Nanobody mutations at the surface of a TetR family regulator

The target is a TetR family transcriptional regulator from Actinomycetes.

Target sequence: MSERIIPDPEPDPYEDVSAALRDEFSEVHPATTVTRCIEAAHYGALEVTGHAHPGLVERIARKHLEVLALVASERG

Starting nanobody (numbered sequentially, not by an antibody scheme): EVQLVESGGGVVQPGGSLRLSCAASGFAFRTNAMYWYRQAAGIERELIASIASFGTKDYVKSVKGRFTISRDNSENTMYLQMNSLRAEDTGLYYCAKDGLGPLPIDPGNPSNMDYWGQGTLVTVSS

Backbone model:
Amino acid sequence: MSERIIPDPEPDPYEDVSAALRDEFSEVHPATTVTRCIEAAHYGALEVTGHAHPGLVERIARKHLEVLALVASERG
Amino acid sequence: EVQLVESGGGVVQPGGSLRLSCAASGFAFRTNAMYWYRQAAGIERELIASIASFGTKDYVKSVKGRFTISRDNSENTMYLQMNSLRAEDTGLYYCAKDGLGPLPIDPGNPSNMDYWGQGTLVTVSS
Repeated sequence: MSERIIPDPEPDPYEDVSAALRDEFSEVHPATTVTRCIEAAHYGALEVTGHAHPGLVERIARKHLEVLALVASERG
Repeated sequence: EVQLVESGGGVVQPGGSLRLSCAASGFAFRTNAMYWYRQAAGIERELIASIASFGTKDYVKSVKGRFTISRDNSENTMYLQMNSLRAEDTGLYYCAKDGLGPLPIDPGNPSNMDYWGQGTLVTVSS
């Protein structure tokens, strides 16, 4: 049996952010929408500060999710 | 030019398994979220699974626990492992990508996807 060295996967820097926002928006957004807003927030944070700190990413992603929820309610 | 090519579809019995592949080219695969959709006859395409650039995986309720999305950034390929297949899983399976950027989108709306593959057919029948 050959031995292969497989590096440990890097931790998901947004695991806690994802869990918190999924819970907060559980009645409003599917998980996939939450994750996509975190990804958008990641790129936005990089543009502004050059870094994607999870706290900043969470704040930006929350605002994104609030905006998407408002747009959806206006279509009703 | 962006190309997405699905493969791995086929005919299986209920309870069976299939593994789908999506070979991607023409863009920075590693930095893009990728999506699987499916379409049954007479129905709009529906999102079933997503995988973020940073690895987060999400599923709709109807497939959660049975399907596993994954990606191999060194091969520019996304996968969907489908276990415990049911007749209602029959349909055409597409991989897709949205535009990369800082603006929010709702992946539940297929109109927000920029590129699609041609699809691979999965038939679950006894």

All structures and binding outcomes here are computed predictions, not assay results.

The first mutant is S53K+F54Y, in the nanobody's CDR2. S53 hydrogen-bonds to target E39, and F54 lies against target Y14, T35, I38 and E39. Predicted binding is reduced, so the starting sequence remains the working design. The mutant cannot be placed reliably on the target. Lysine might seem a good partner for a glutamate, but it may be too long for the serine's place, and its effect cannot be separated from that of the tyrosine.

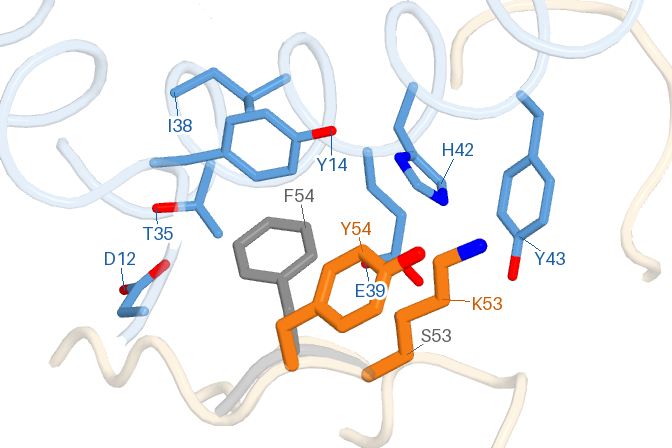
S53K+F54Y laid onto the working design's pose near target Y14, T35, I38 and E39, with old side chains gray, new ones orange and target residues blue. Each close-up shows one of several predicted models, with close polar atoms joined by dashes; the description keeps to bonds found in a majority of the models.

D98E lengthens a CDR3 aspartate that rests against target R36 and forms a salt bridge with it. The modelled interface deteriorates sharply, and no dependable binding pose emerges. Since glutamate keeps the charge and adds only a methylene group, the likely lesson is that the position of the carboxylate matters.

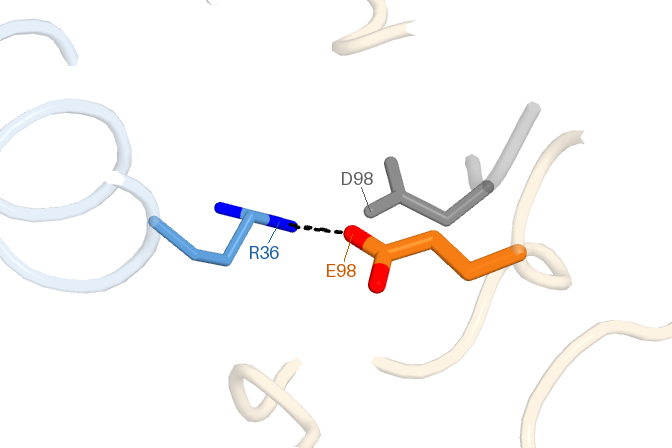
D98E beside target R36.

A33D+Y35W changes two CDR1 residues that make only slight contact: A33 with target E39, and Y35 with target R36. This mutant is expected to be a much weaker binder. Its placement is uncertain, but the aspartate could be repelled by E39, the tryptophan could crowd R36, or both.

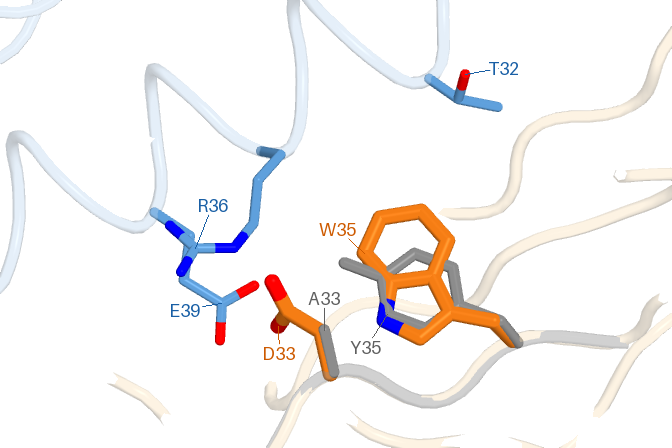
A33D+Y35W overlaid on the working design's pose, with target T32, R36 and E39.

F54W enlarges the CDR2 ring that lies against target Y14, T35, I38 and E39. Predicted binding is essentially unchanged, and the working design keeps F54. The tryptophan rests on target loop residues P13 and Y14. Elsewhere, binder S50 gains a hydrogen bond to target T32, while binder D98 loses its packing against target R36. The site seems to tolerate a larger aromatic ring, with gains and losses roughly cancelling.

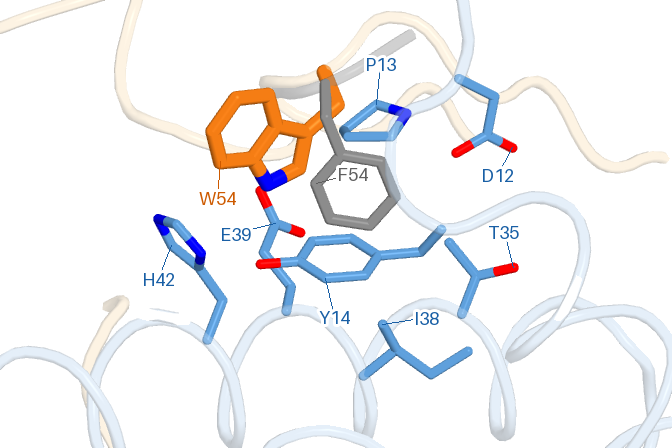
F54W among target P13, Y14, T35, I38 and E39.

P104Q replaces a CDR3 proline that sits against the target's helical residues H64 and L68. The mutation is expected to hurt, and the model gives no trustworthy pose. Glutamine is polar and flexible, so it probably gives up both a compact nonpolar contact and the restraint that proline places on the loop.

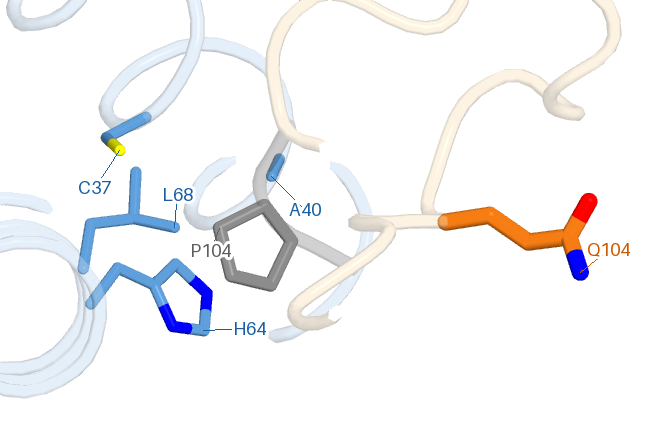
P104Q superimposed on the working design's pose, near target H64 and L68.

A52S adds a hydroxyl to a CDR2 alanine that only grazes target T35 and E39. The modelled interface improves, and this mutant becomes the working design. The serine itself still makes little contact, but its neighbors adjust. Binder S50 gains a hydrogen bond to target T32, binder S53 gains one to target Y43, and binder F54 leaves target T35 and I38 and meets H42. The benefit therefore looks indirect, perhaps a small change in how CDR2 sits.

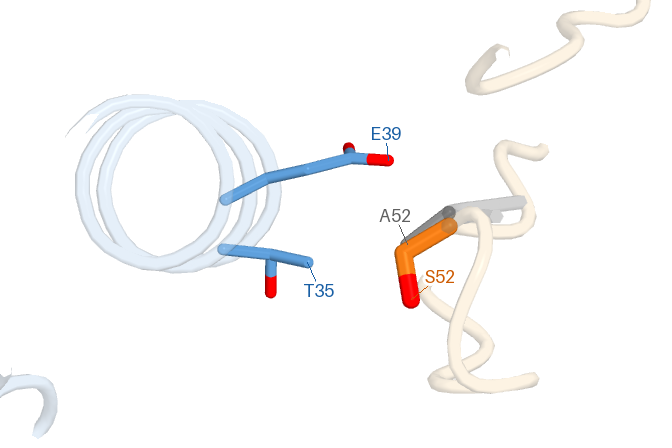
A52S next to target T35 and E39.

S50T+F54R alters two CDR2 residues. In the working design, S50 hydrogen-bonds to target T32, and F54 touches target P13, Y14, E39 and H42. Predicted binding is greatly reduced, with no credible pose to inspect. Arginine may be a poor substitute for an aromatic ring against proline and tyrosine, though the threonine's extra methyl group could also contribute.

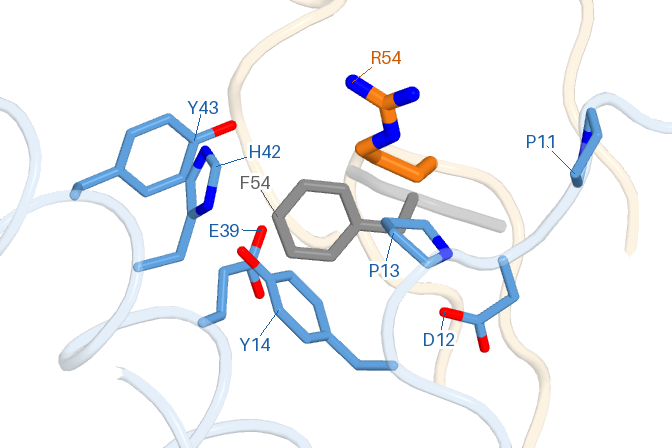
F54R laid onto the working design's pose, near target P13, Y14, E39 and H42.

D58K reverses a charge in CDR2. The aspartate forms a salt bridge with target R22, lies against target A31 and T32, and hydrogen-bonds to target T35. The mutation is expected to hurt badly, and the nanobody's position becomes uncertain. A plausible reason is that a long, positive side chain near R22 turns attraction into repulsion.

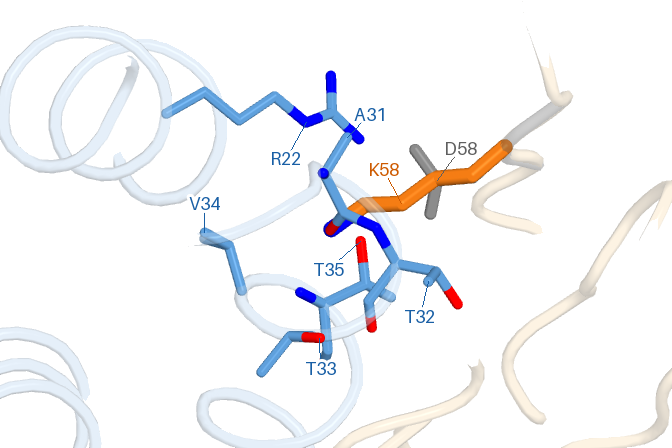
D58K overlaid on the working design's pose, with target R22, A31, T32 and T35.

D58H changes the same aspartate, with its contacts to target R22, A31, T32 and T35. Predicted binding is improved, and H58 joins S52 in the working design. The histidine keeps the contacts with A31 and T32 and the hydrogen bond to T35, and now packs against T35 as well. The salt bridge is gone, as is the contact of binder framework residue L47 with target T32. A negative charge thus appears dispensable here. A mostly neutral ring may fit this helix well without the repulsion that lysine would bring.

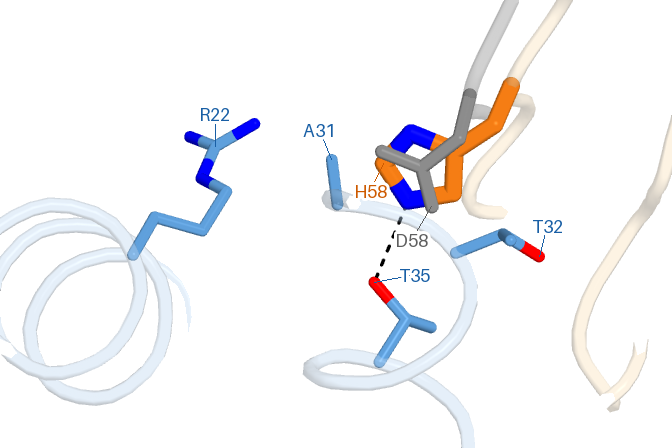
D58H with target R22, A31, T32 and T35.

D98Q puts a neutral amide in place of the CDR3 aspartate that pairs with target R36. The result is expected to be a far weaker binder. Glutamine still hydrogen-bonds to R36, but cannot form a salt bridge. The rest of CDR3 shifts too: P104 trades target L68 for C37, I105 comes off target R36, and P107 comes off target T33. Taken with D98E, this suggests that the position needs both a negative charge and a short side chain.

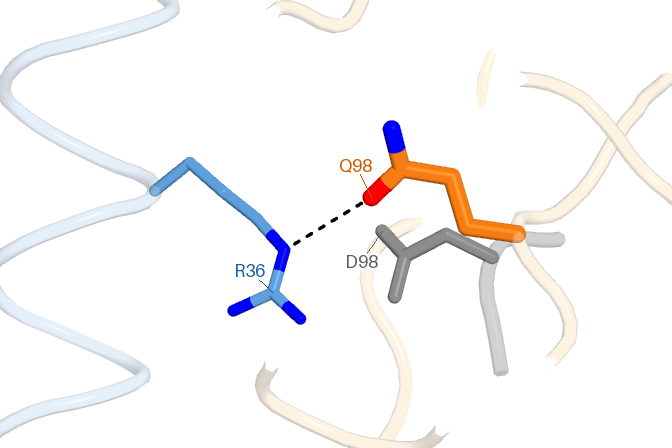
D98Q beside target R36.

I105L exchanges a CDR3 isoleucine, which leans on target R36, for its isomer. The modelled interface deteriorates. The leucine leaves R36 and only brushes target L68. Binder L103 and P104 gain some packing, but binder G101 loses its backbone hydrogen bond to R36, and binder S52 and H58 no longer pack against target E39 and T35, respectively. Isoleucine's branch close to the backbone may help hold the loop in shape.

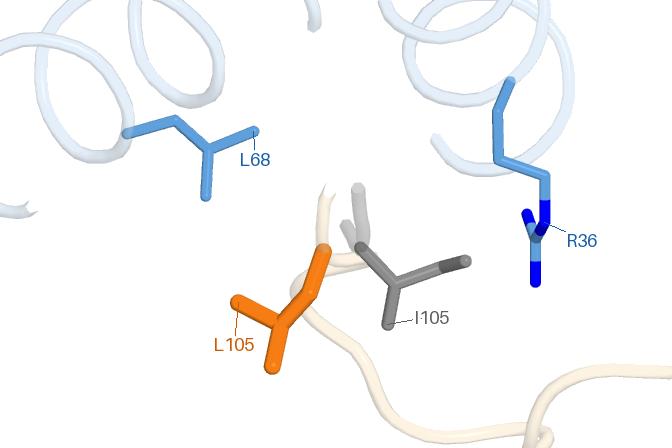
I105L with target R36 and L68.

P104L puts a larger nonpolar residue in place of the CDR3 proline that contacts target H64 and L68. Predicted binding is strongly reduced, and no reliable pose is found. Because polar glutamine and hydrophobic leucine both fare worse, proline's shape and backbone restraint probably matter more than hydrophobicity alone.

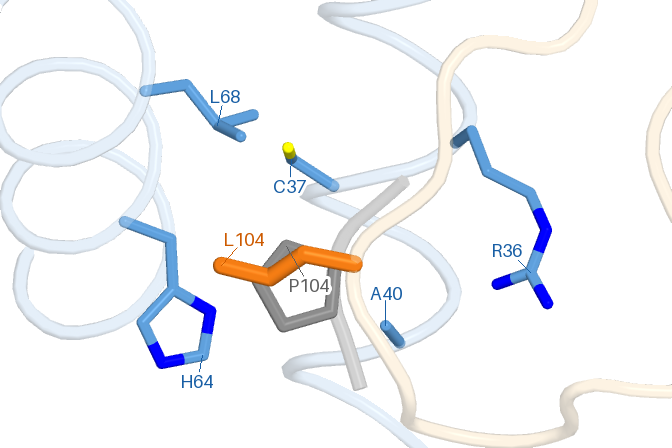
P104L near target C37, A40, H64 and L68.

N32S+A33M changes adjacent CDR1 residues. N32 has no consistent contact with the target, and A33 just reaches target E39. This mutant is expected to be a stronger binder, and both mutations enter the working design. S32 only skims E39, whereas M33 lies across target T35 and R36 and hydrogen-bonds to E39 through its backbone. Binder L47 regains target T32, while binder S52 and F54 stop packing against E39. Methionine plausibly fills space that alanine leaves empty, but neither mutation is tested alone, so the credit belongs to the pair.

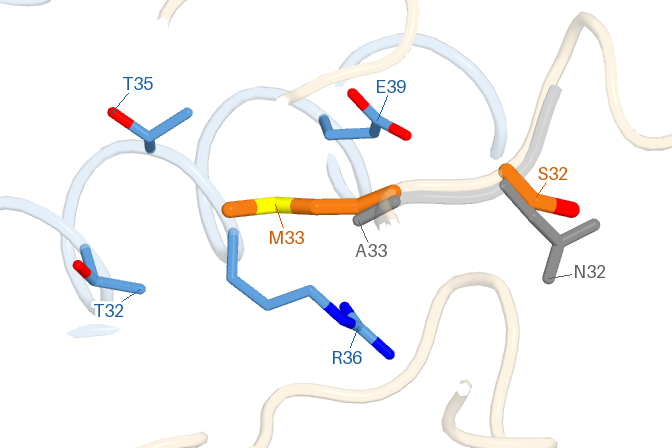
N32S+A33M with target T32, T35, R36 and E39.

D98Q is now made in this updated working design, where the aspartate still forms its salt bridge with target R36. Once more, the modelled interface deteriorates severely. A hydrogen bond replaces the salt bridge, and binder P104 again moves from target L68 to C37. Binder L103 also loses its backbone hydrogen bond to R36, and binder L47 parts from target T32. The new CDR1 contacts apparently cannot make up for losing the aspartate.

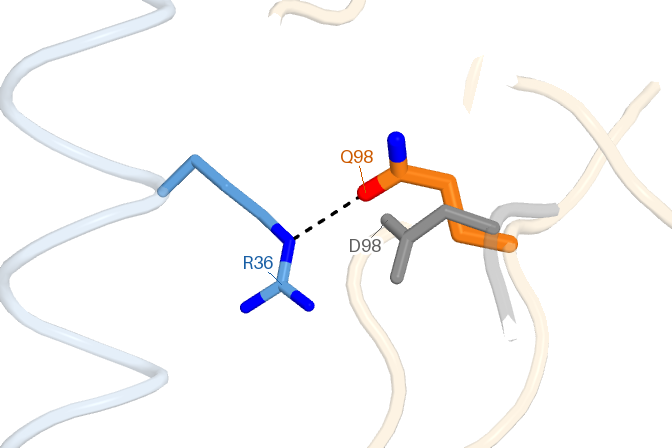
D98Q and target R36 in the updated design.

M33S+S53E spans CDR1 and CDR2. M33 covers target T35 and R36 and bonds through its backbone to E39, while S53 hydrogen-bonds to target E39 and Y43 and rests against Y43. Together the mutations are expected to hurt considerably, and the pose is unresolved. Serine at 33 probably gives up the methionine's packing, and glutamate at 53 would bring a negative charge close to E39. Either could account for the loss.

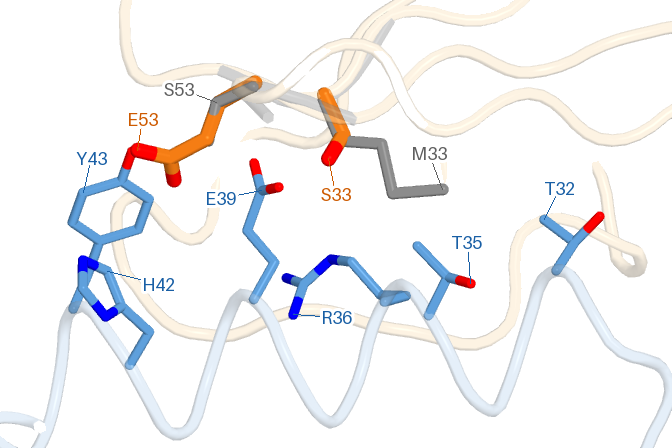
M33S+S53E superimposed on the working design's pose, near target T35, R36, E39 and Y43.

M33D changes only the CDR1 methionine that contacts target T35, R36 and E39. Predicted binding is much reduced, and the model cannot settle on a placement. Although R36 offers a positive charge nearby, aspartate would sacrifice nonpolar contact and sit near E39. This reading also fits the earlier A33D+Y35W result.

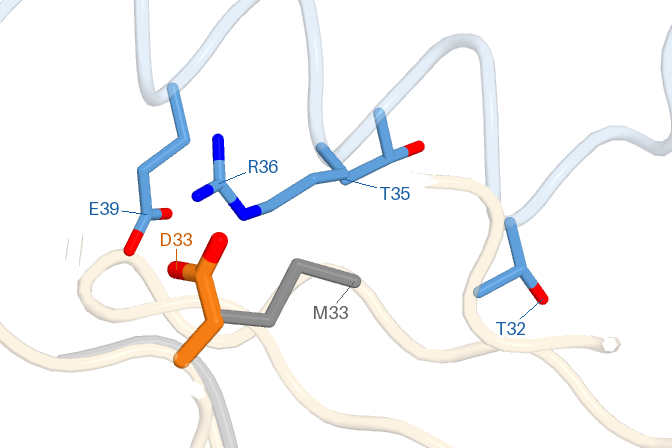
M33D laid onto the working design's pose, with target T35, R36 and E39.

F54Q replaces the CDR2 ring that now rests on target P13, Y14 and H42. The mutant is expected to be a much weaker binder. Glutamine stays against H42 and forms hydrogen bonds to target H42 and Y43, yet it loses P13 and Y14. The added hydrogen bonds seem to be worth less than aromatic packing on this loop, which tryptophan preserves in F54W.

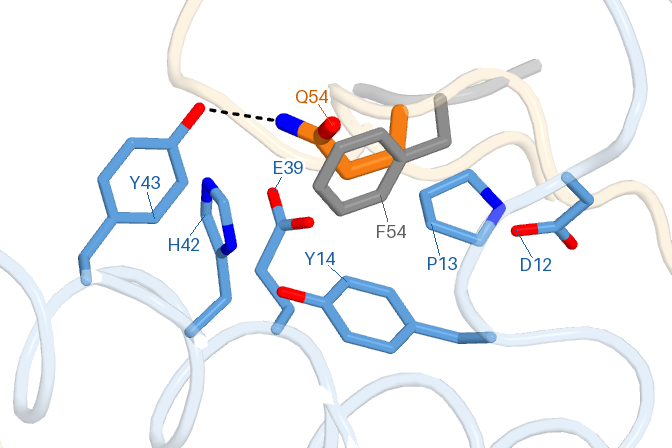
F54Q among target P13, Y14, H42 and Y43.

The best design overall carries N32S+A33M+A52S+D58H. Its predicted binding is greatly improved over the start, and its interface is modelled with moderate confidence.

Final sequence: EVQLVESGGGVVQPGGSLRLSCAASGFAFRTSMMYWYRQAAGIERELIASISSFGTKHYVKSVKGRFTISRDNSENTMYLQMNSLRAEDTGLYYCAKDGLGPLPIDPGNPSNMDYWGQGTLVTVSS

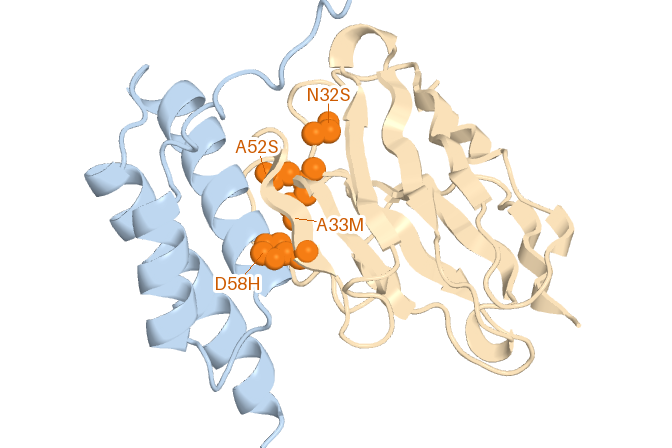
The whole final complex, with the target pale blue, the nanobody pale orange and the side chains of N32S+A33M+A52S+D58H as orange spheres.

Against this target, the predictions favor a CDR3 that fits closely around target R36. That means a short, negative aspartate at binder position 98, isoleucine at 105, and a loop shape that lets the G101 and L103 backbones hydrogen-bond to the arginine. Proline is preferred at 104, against target H64 and L68. Binder D106 and P107 also contact the target around T33, though they are never varied.

In CDR2, the predictions favor an aromatic ring at 54 against target P13 and Y14, and histidine over aspartate or lysine at 58 against target A31, T32 and T35. Serine is preferred to alanine at 52. Serine at 53 supplies hydrogen bonds to target E39 and Y43, although it is changed only alongside other residues. In CDR1, the favored pair is S32 with M33, whose long nonpolar side chain covers target T35 and R36.

The changes to avoid, by these predictions, are acidic residues facing target E39, lysine facing target R22, and flexible polar replacements for the ring at binder position 54. In CDR3, even conservative swaps such as D98E and I105L are expected to hurt, so side-chain length and branching deserve as much attention as charge and hydrophobicity.